How can a small helical protein grip a surface where nonpolar side chains lie among lysines, glutamates and other polar groups? It has to cover the greasy parts while leaving the charged ones a partner or access to water. That is the problem posed by this site on H/ACA ribonucleoprotein complex subunit 2 from Nosema bombycis, here paired with a 92-residue minibinder.

Target sequence: MLKIAQPIASEETLKVINEVLKGIEKPITGVKACQKAICNGEKGVLVLTGDTTPMDLITHLPALCEEHGVKYVFIKTKKQLKGEVTCVFIKKDDEGLKVYKSL

Starting binder sequence: GEEEIRKLFEEVVAELAEIFKRKSGDKMTYAFHGAYRAFLRRLARLGVSEKLAEELRDLAVALFLARLRGDSKAYEEEIKRDAEKVIKEAAQ

Modelled complex:
Amino acid sequence: MLKIAQPIASEETLKVINEVLKGIEKPITGVKACQKAICNGEKGVLVLTGDTTPMDLITHLPALCEEHGVKYVFIKTKKQLKGEVTCVFIKKDDEGLKVYKSL
Amino acid sequence: GEEEIRKLFEEVVAELAEIFKRKSGDKMTYAFHGAYRAFLRRLARLGVSEKLAEELRDLAVALFLARLRGDSKAYEEEIKRDAEKVIKEAAQ
């Protein structure tokens, strides 16, 4: 089991994540954009995928989240996540608050 | 050998913790990746395969994060046991 991929989203949290993502036309996706949002002080939830290869692409992101007080959660595979992206940042706005509270 | 690999593993875990304490944002990110590369390079010089070296890097990060998050002692010990298995394999 990939130990770095913690915490893993529950099935309930995964459903909320994907439901919220349906309402976002252009979500913040990809390592560079997500990292920039976190470093700029955006609050919310970083959703990461545990099947990312190579894993070193995202190994620094949990620590960055801890530094900035950003919640983060792993989904087992990209296919479970709308858009099948490496990562997505969901802002703690009106709709994103649902994801934030489900953690 | 096994002891040298274990020492490098322990050193990189400590280095990641120091980077987290002393750097932030982009500087922290760059320092993490620098530490990863140095760790992999040192393991390569000891004859450790790329695959096993990357497994050790991932376990080192996992151990660092487990300590940072305050995860259970049992989980921390699980990571250490996995790392020891990889260290022994890498030393063969």

Every structure and outcome below reflects a computational model's picture of the interface, and none comes from a laboratory measurement. Each mutant is made from the parent sequence, meaning the best design so far, and is compared with it.

## Mutant 1: D82S

Binder D82, in helix 4, forms a salt bridge with target K3. In your opinion, does D82S push predicted affinity up or down?

Prediction: Neither direction, it seems, and the parent sequence stays. Serine has no steady target contact, and binder Y75 and E78 stop packing against K3. The bridge appears dispensable, perhaps because E78 also offers that lysine a negative charge.

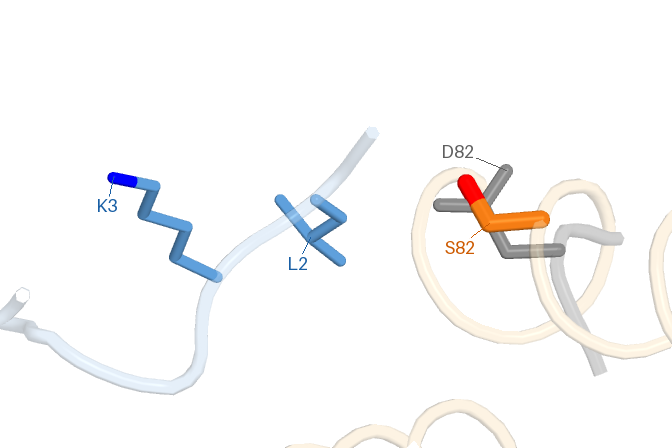
D82S with target L2 and K3, showing the old side chain in gray, the new one in orange and target residues in blue. In every panel, a dashed line is a polar contact in that particular model; the description keeps to bonds found in a majority of the models.

## Mutant 2: M28I

Binder M28, in helix 2, rests against target A63, L64 and E67. Does M28I enhance predicted binding?

Prediction: No, modelled binding is about the same, and methionine stays. Isoleucine touches only L64 of the three, while binder T29 gains contact with target Q35. The full reach of methionine seems unnecessary.

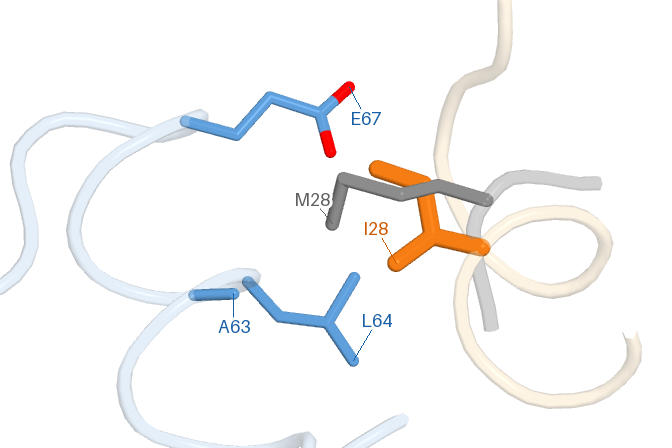
M28I with target A63, L64 and E67.

## Mutant 3: A62Y

Binder A62, in helix 3, touches target K3. How would you characterise the effect of A62Y on predicted binding?

Prediction: Neutral, so the change is not kept. Tyrosine lies against target L2, I4 and A5. Binder V61 trades target I4 for T59, and binder R69 and Y75 reach target Q6. However, binder L65 leaves target A63, and Y75 loses its hydrogen bond to the target K3 backbone. Gains and losses may cancel.

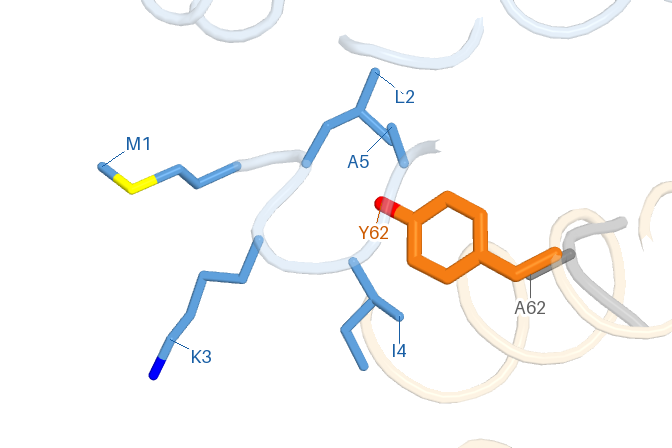
A62Y with target M1, L2, K3, I4 and A5.

## Mutant 4: T29I

Binder T29, in helix 2, sits against target H60. A colleague expects T29I to bind more poorly than the parent sequence. Do you agree?

Prediction: It is computed to bind more strongly, and T29I enters the parent sequence. Isoleucine keeps H60 and adds target Q35 and L64, while binder A62 gains target I4. Both side chains are branched, but replacing the hydroxyl with an ethyl group probably suits the nonpolar surface of L64.

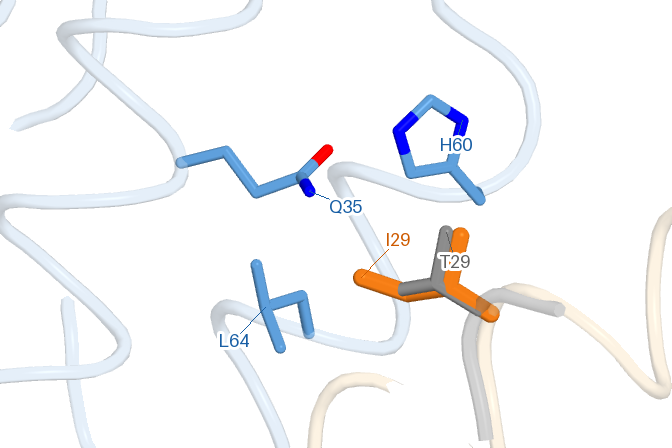
T29I with target Q35, H60 and L64.

## Mutant 5: A62S

Binder A62, in helix 3, now touches both K3 and I4 of the target. What verdict would you give A62S?

Prediction: Unfavourable; modelled binding goes down, and alanine stays. Serine keeps K3 and hydrogen-bonds to the I4 backbone, but no longer packs against I4, and binder L59 loses target K3. Since tyrosine is tolerated in the earlier parent sequence, polarity seems a likelier problem than size. The new bond may not repay the cost of stripping water from the serine hydroxyl.

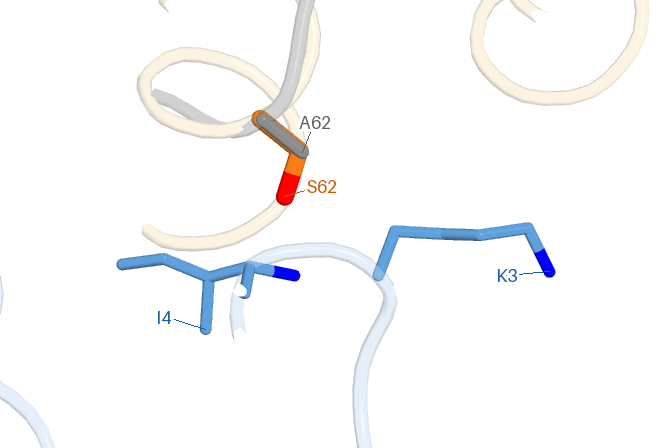
A62S with target K3 and I4.

## Mutant 6: F20Y

Binder F20, in helix 1, lies across target A63, E66 and E67. Would you expect F20Y to move affinity up or down?

Prediction: Apparently neither, in the model, so phenylalanine remains. Tyrosine keeps A63 and E67 and hydrogen-bonds to the E67 backbone, but gives up E66. Binder F64 gains target A63. The exchange looks roughly even.

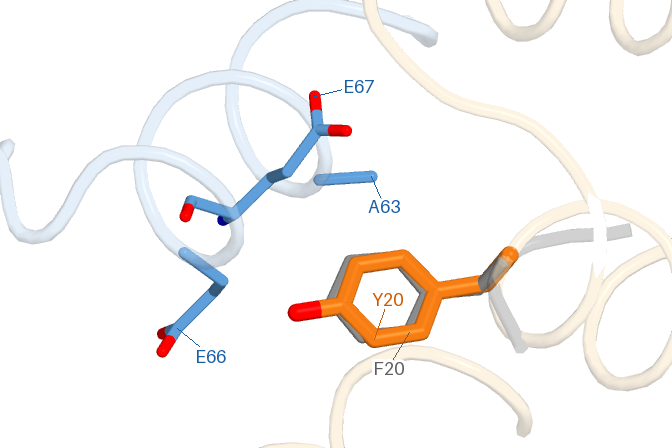
F20Y with target A63, E66 and E67.

## Mutant 7: K23E

Binder K23, in a loop, only grazes target E67. Does K23E enhance predicted binding?

Prediction: No, computed binding is essentially unaltered, and lysine stays. Glutamate makes equally faint contact with E67. Reversing a charge near an acidic residue could cause repulsion, but water probably screens such a loose encounter.

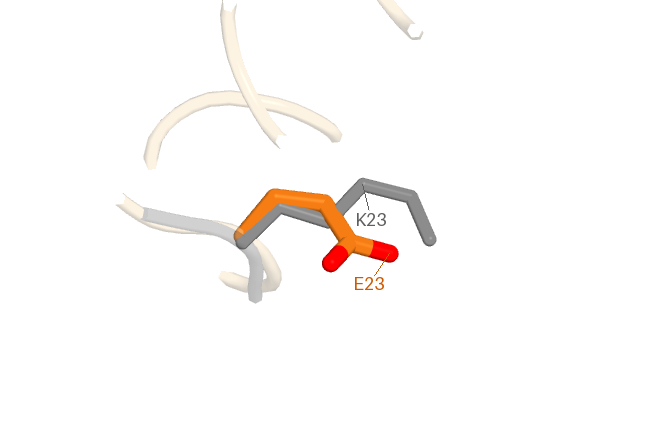
K23E, with no target residue near enough to be drawn.

## Mutant 8: D26Y

Binder D26, in helix 2, hardly reaches target Q35 and C39. How would you characterise the effect of D26Y?

Prediction: Favourable; modelled binding improves, and D26Y joins T29I in the parent sequence. Tyrosine settles against both Q35 and C39. Its ring probably spans a gap that the short aspartate leaves open, and offers cysteine a more compatible surface than a carboxylate does.

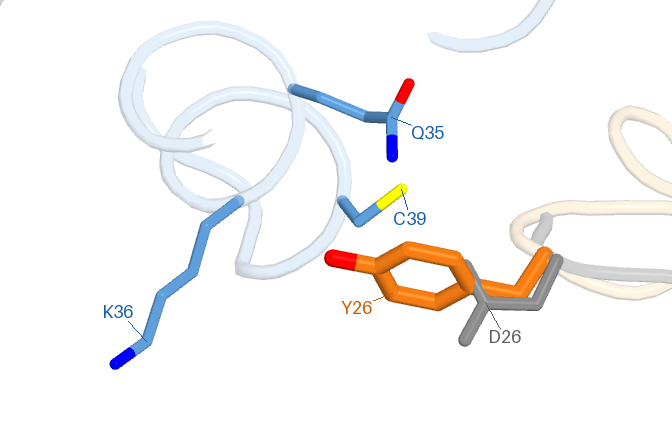
D26Y with target Q35, K36 and C39.

## Mutant 9: R57Y

Binder R57, in helix 3, leans against target D56. A colleague expects R57Y to bind more poorly than the parent sequence. What is your view?

Prediction: It is computed to bind far more strongly, and R57Y is carried forward. Tyrosine packs against target T59. Binder Y36 shifts its packing from T59 to target D56, binder E54 gains target M55, and binder D58 gains target L2. Hydrogen bonds from binder H33 to target H60 and from binder Y75 to the target K3 backbone disappear. The large gain may reflect a better fit across this region as well as the ring's own contact.

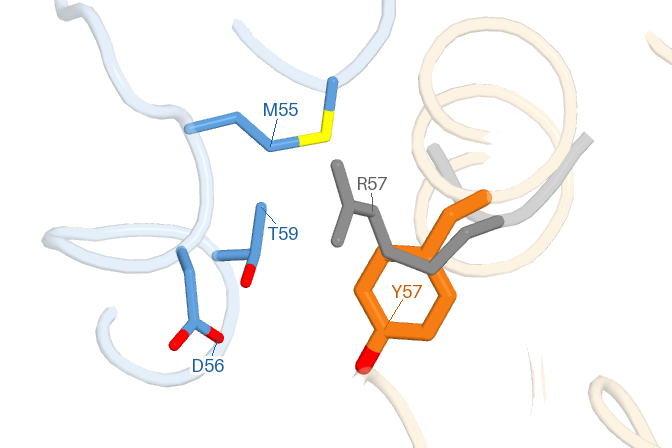
R57Y with target M55, D56 and T59.

## Mutant 10: E55D

Binder E55, in helix 3, has no lasting contact with the target. What is your verdict on E55D?

Prediction: Neutral; modelled binding is flat, and glutamate stays. Aspartate finds no steady partner either. Shortening a side chain that keeps its charge and lies outside the contact surface probably alters little.

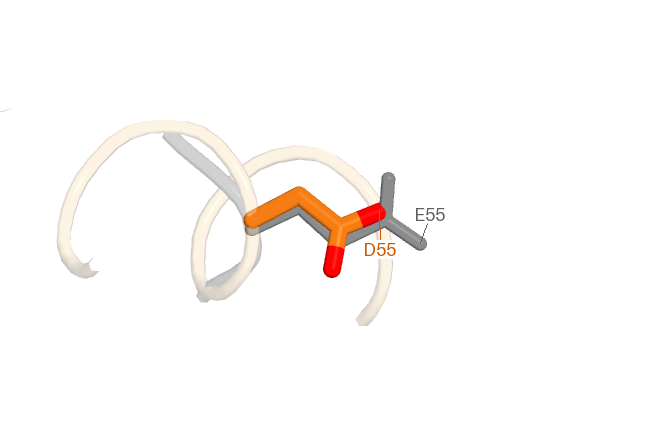
E55D, with no target residue close enough to appear.

## Mutant 11: M28Q

Binder M28, in helix 2, now contacts target L64 and E67. Do you think M28Q pushes predicted affinity up or down?

Prediction: Neither way, it seems, and the parent sequence stands. Glutamine replaces the packing with a hydrogen bond to E67. Together with M28I, this suggests that the position accepts either modest nonpolar contact or a polar one.

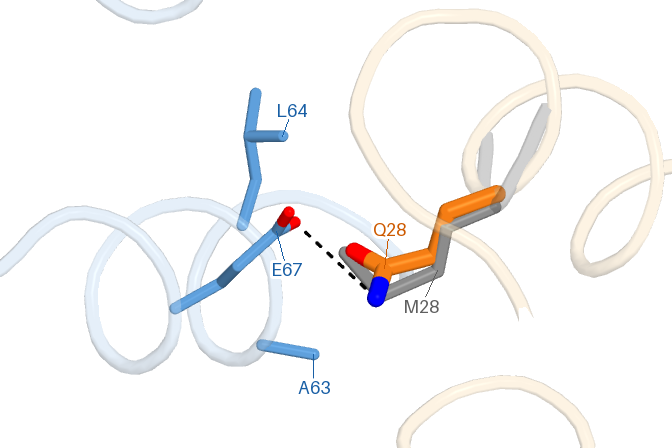
M28Q with target A63, L64 and E67.

## Mutant 12: I29Y

Binder I29, in helix 2, sits among target Q35, H60 and L64. Does I29Y enhance predicted binding?

Prediction: No, it reduces modelled binding, and isoleucine stays. Tyrosine retains only H60. Binder Y26 gains target Q35 and binder V61 gains target T59, but binder F20, M28 and H33 lose target E66, L64 and H60, respectively. The ring may be too bulky to fit without displacing its neighbours.

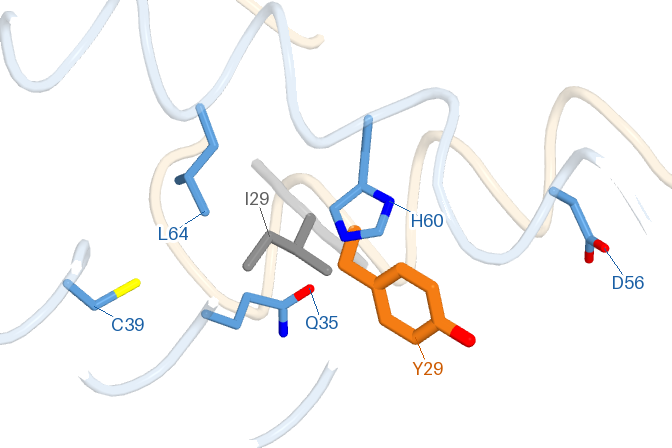
I29Y with target Q35, C39, D56, H60 and L64.

## Mutant 13: D58E

Binder D58, in helix 3, touches target L2, K3 and M55 and hydrogen-bonds to the target backbone at K3 and I4. How would you characterise the effect of D58E?

Prediction: Unfavourable; computed binding suffers, and aspartate stays. Glutamate keeps the packing and the K3 bond but loses the bond to I4. Binder Y57 moves from target T59 to M55, and binder Y75 loses target K3. With the charge unchanged, the extra methylene probably spoils the carboxylate's placement.

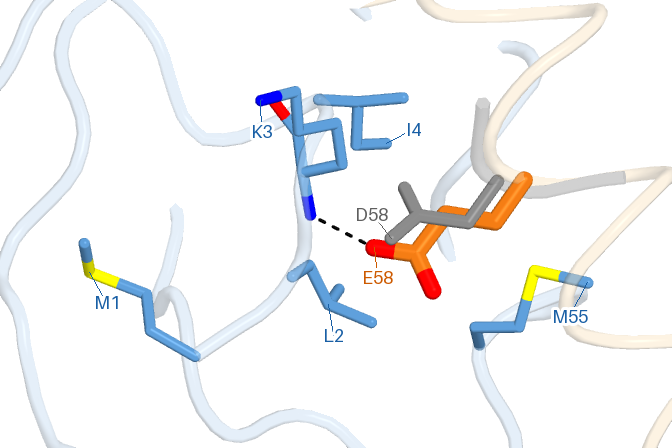
D58E with target M1, L2, K3, I4 and M55.

## Mutant 14: I29F

Binder I29, in helix 2, still contacts target Q35, H60 and L64. A colleague expects I29F to bind more poorly than the parent sequence. Do you agree?

Prediction: The model sides with your colleague, and the change is dropped. Phenylalanine touches only H60, while binder M28 loses target L64 and binder H33 loses target H60. Tyrosine causes these losses too, which points to the ring's size and shape as the problem, rather than the hydroxyl.

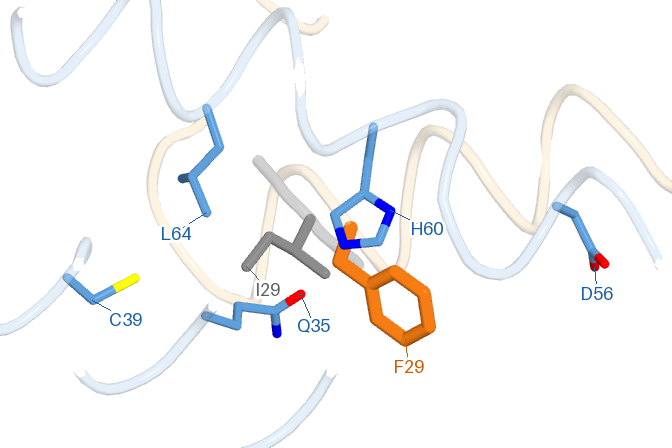
I29F with target Q35, C39, D56, H60 and L64.

## Mutant 15: K23A

The binder's loop residue K23 just brushes target E67. What verdict would you give K23A?

Prediction: Neutral; modelled binding is flat, and lysine remains. Alanine also scarcely meets E67. Positive, negative and uncharged side chains fare alike here, so the position probably contributes little to the interface.

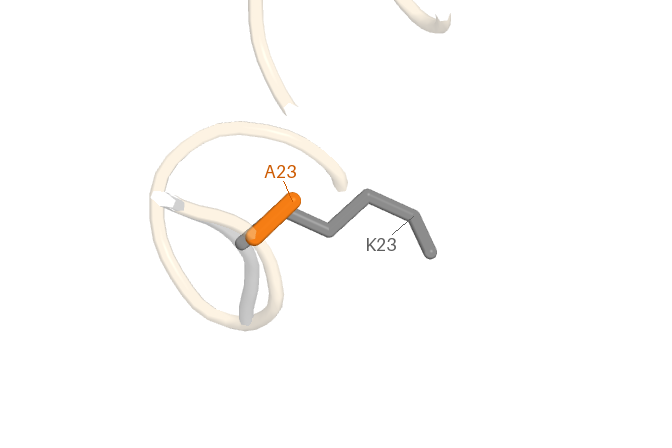
K23A, with no target residue near enough to be shown.

## Mutant 16: E55Y

Binder E55, in helix 3, still lacks a steady target partner. Would you expect E55Y to send affinity up or down?

Prediction: Seemingly neither, as computed, and the change is not kept. Tyrosine only skims target M55, while binder Y26 gains a hydrogen bond to the target K36 backbone. The new ring probably covers too little of the target to matter.

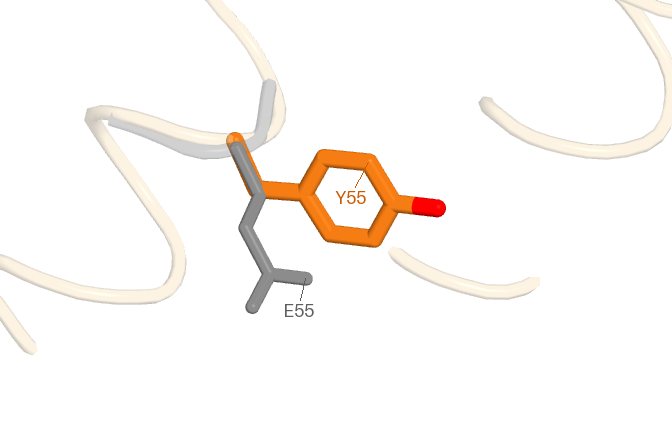
E55Y, with no target residue close enough to be drawn.

## Mutant 17: F64S

Binder F64, in helix 3, rests on target A63. Does F64S enhance predicted binding?

Prediction: No, it reduces modelled binding, and phenylalanine stays. Serine holds no steady target contact. Binder F32 gains target T59, but binder F20 loses target E66 and E67, and binder M28 also loses E67. The F64 ring may brace these neighbours as well as touching the target itself.

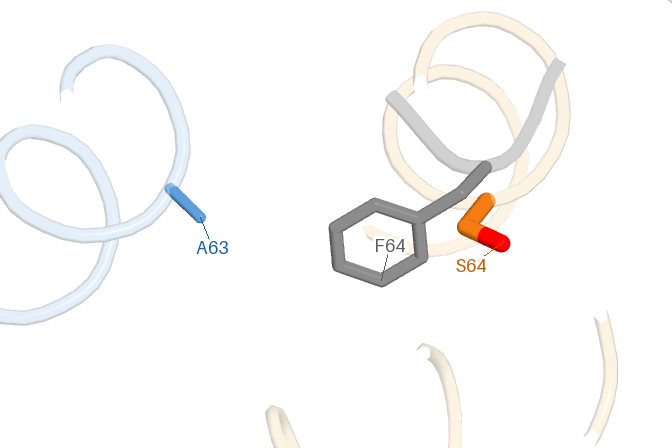
F64S with target A63.

## What this target wants from a binder

The best design overall is D26Y/T29I/R57Y. It is predicted to bind far better than the starting design, and its interface is modelled with confidence.

Final binder sequence: GEEEIRKLFEEVVAELAEIFKRKSGYKMIYAFHGAYRAFLRRLARLGVSEKLAEELYDLAVALFLARLRGDSKAYEEEIKRDAEKVIKEAAQ

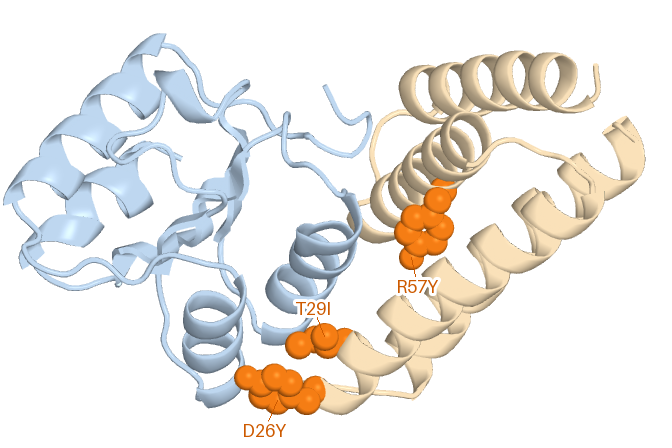
The whole final complex, with the target pale blue, the binder pale orange and the side chains that differ from the start as orange spheres.

The predictions favour nonpolar and aromatic side chains matched to the space available. Tyrosine at binder position 57, against target T59, brings the largest gain, and tyrosine at binder position 26 reaches target C39. Binder position 29 does best with the branched aliphatic isoleucine, against target Q35, H60 and L64. Binder F20, F32, F64 and L65 surround target A63, although F32 and L65 are untested.

Near the target's N-terminus, the predictions favour a short aspartate at binder position 58, bonded to the target backbone at K3 and I4, and a side chain at binder position 62 that can pack against target I4, for which alanine suffices.

They argue against aromatic rings at binder position 29, the longer glutamate at 58, and serine at 62 or 64. The changes tried at binder positions 20, 23, 28, 55 and 82 make little predicted difference. At this site, a new hydrogen bond that comes at the expense of packing brings no computed gain, whereas each favourable change adds packing contacts.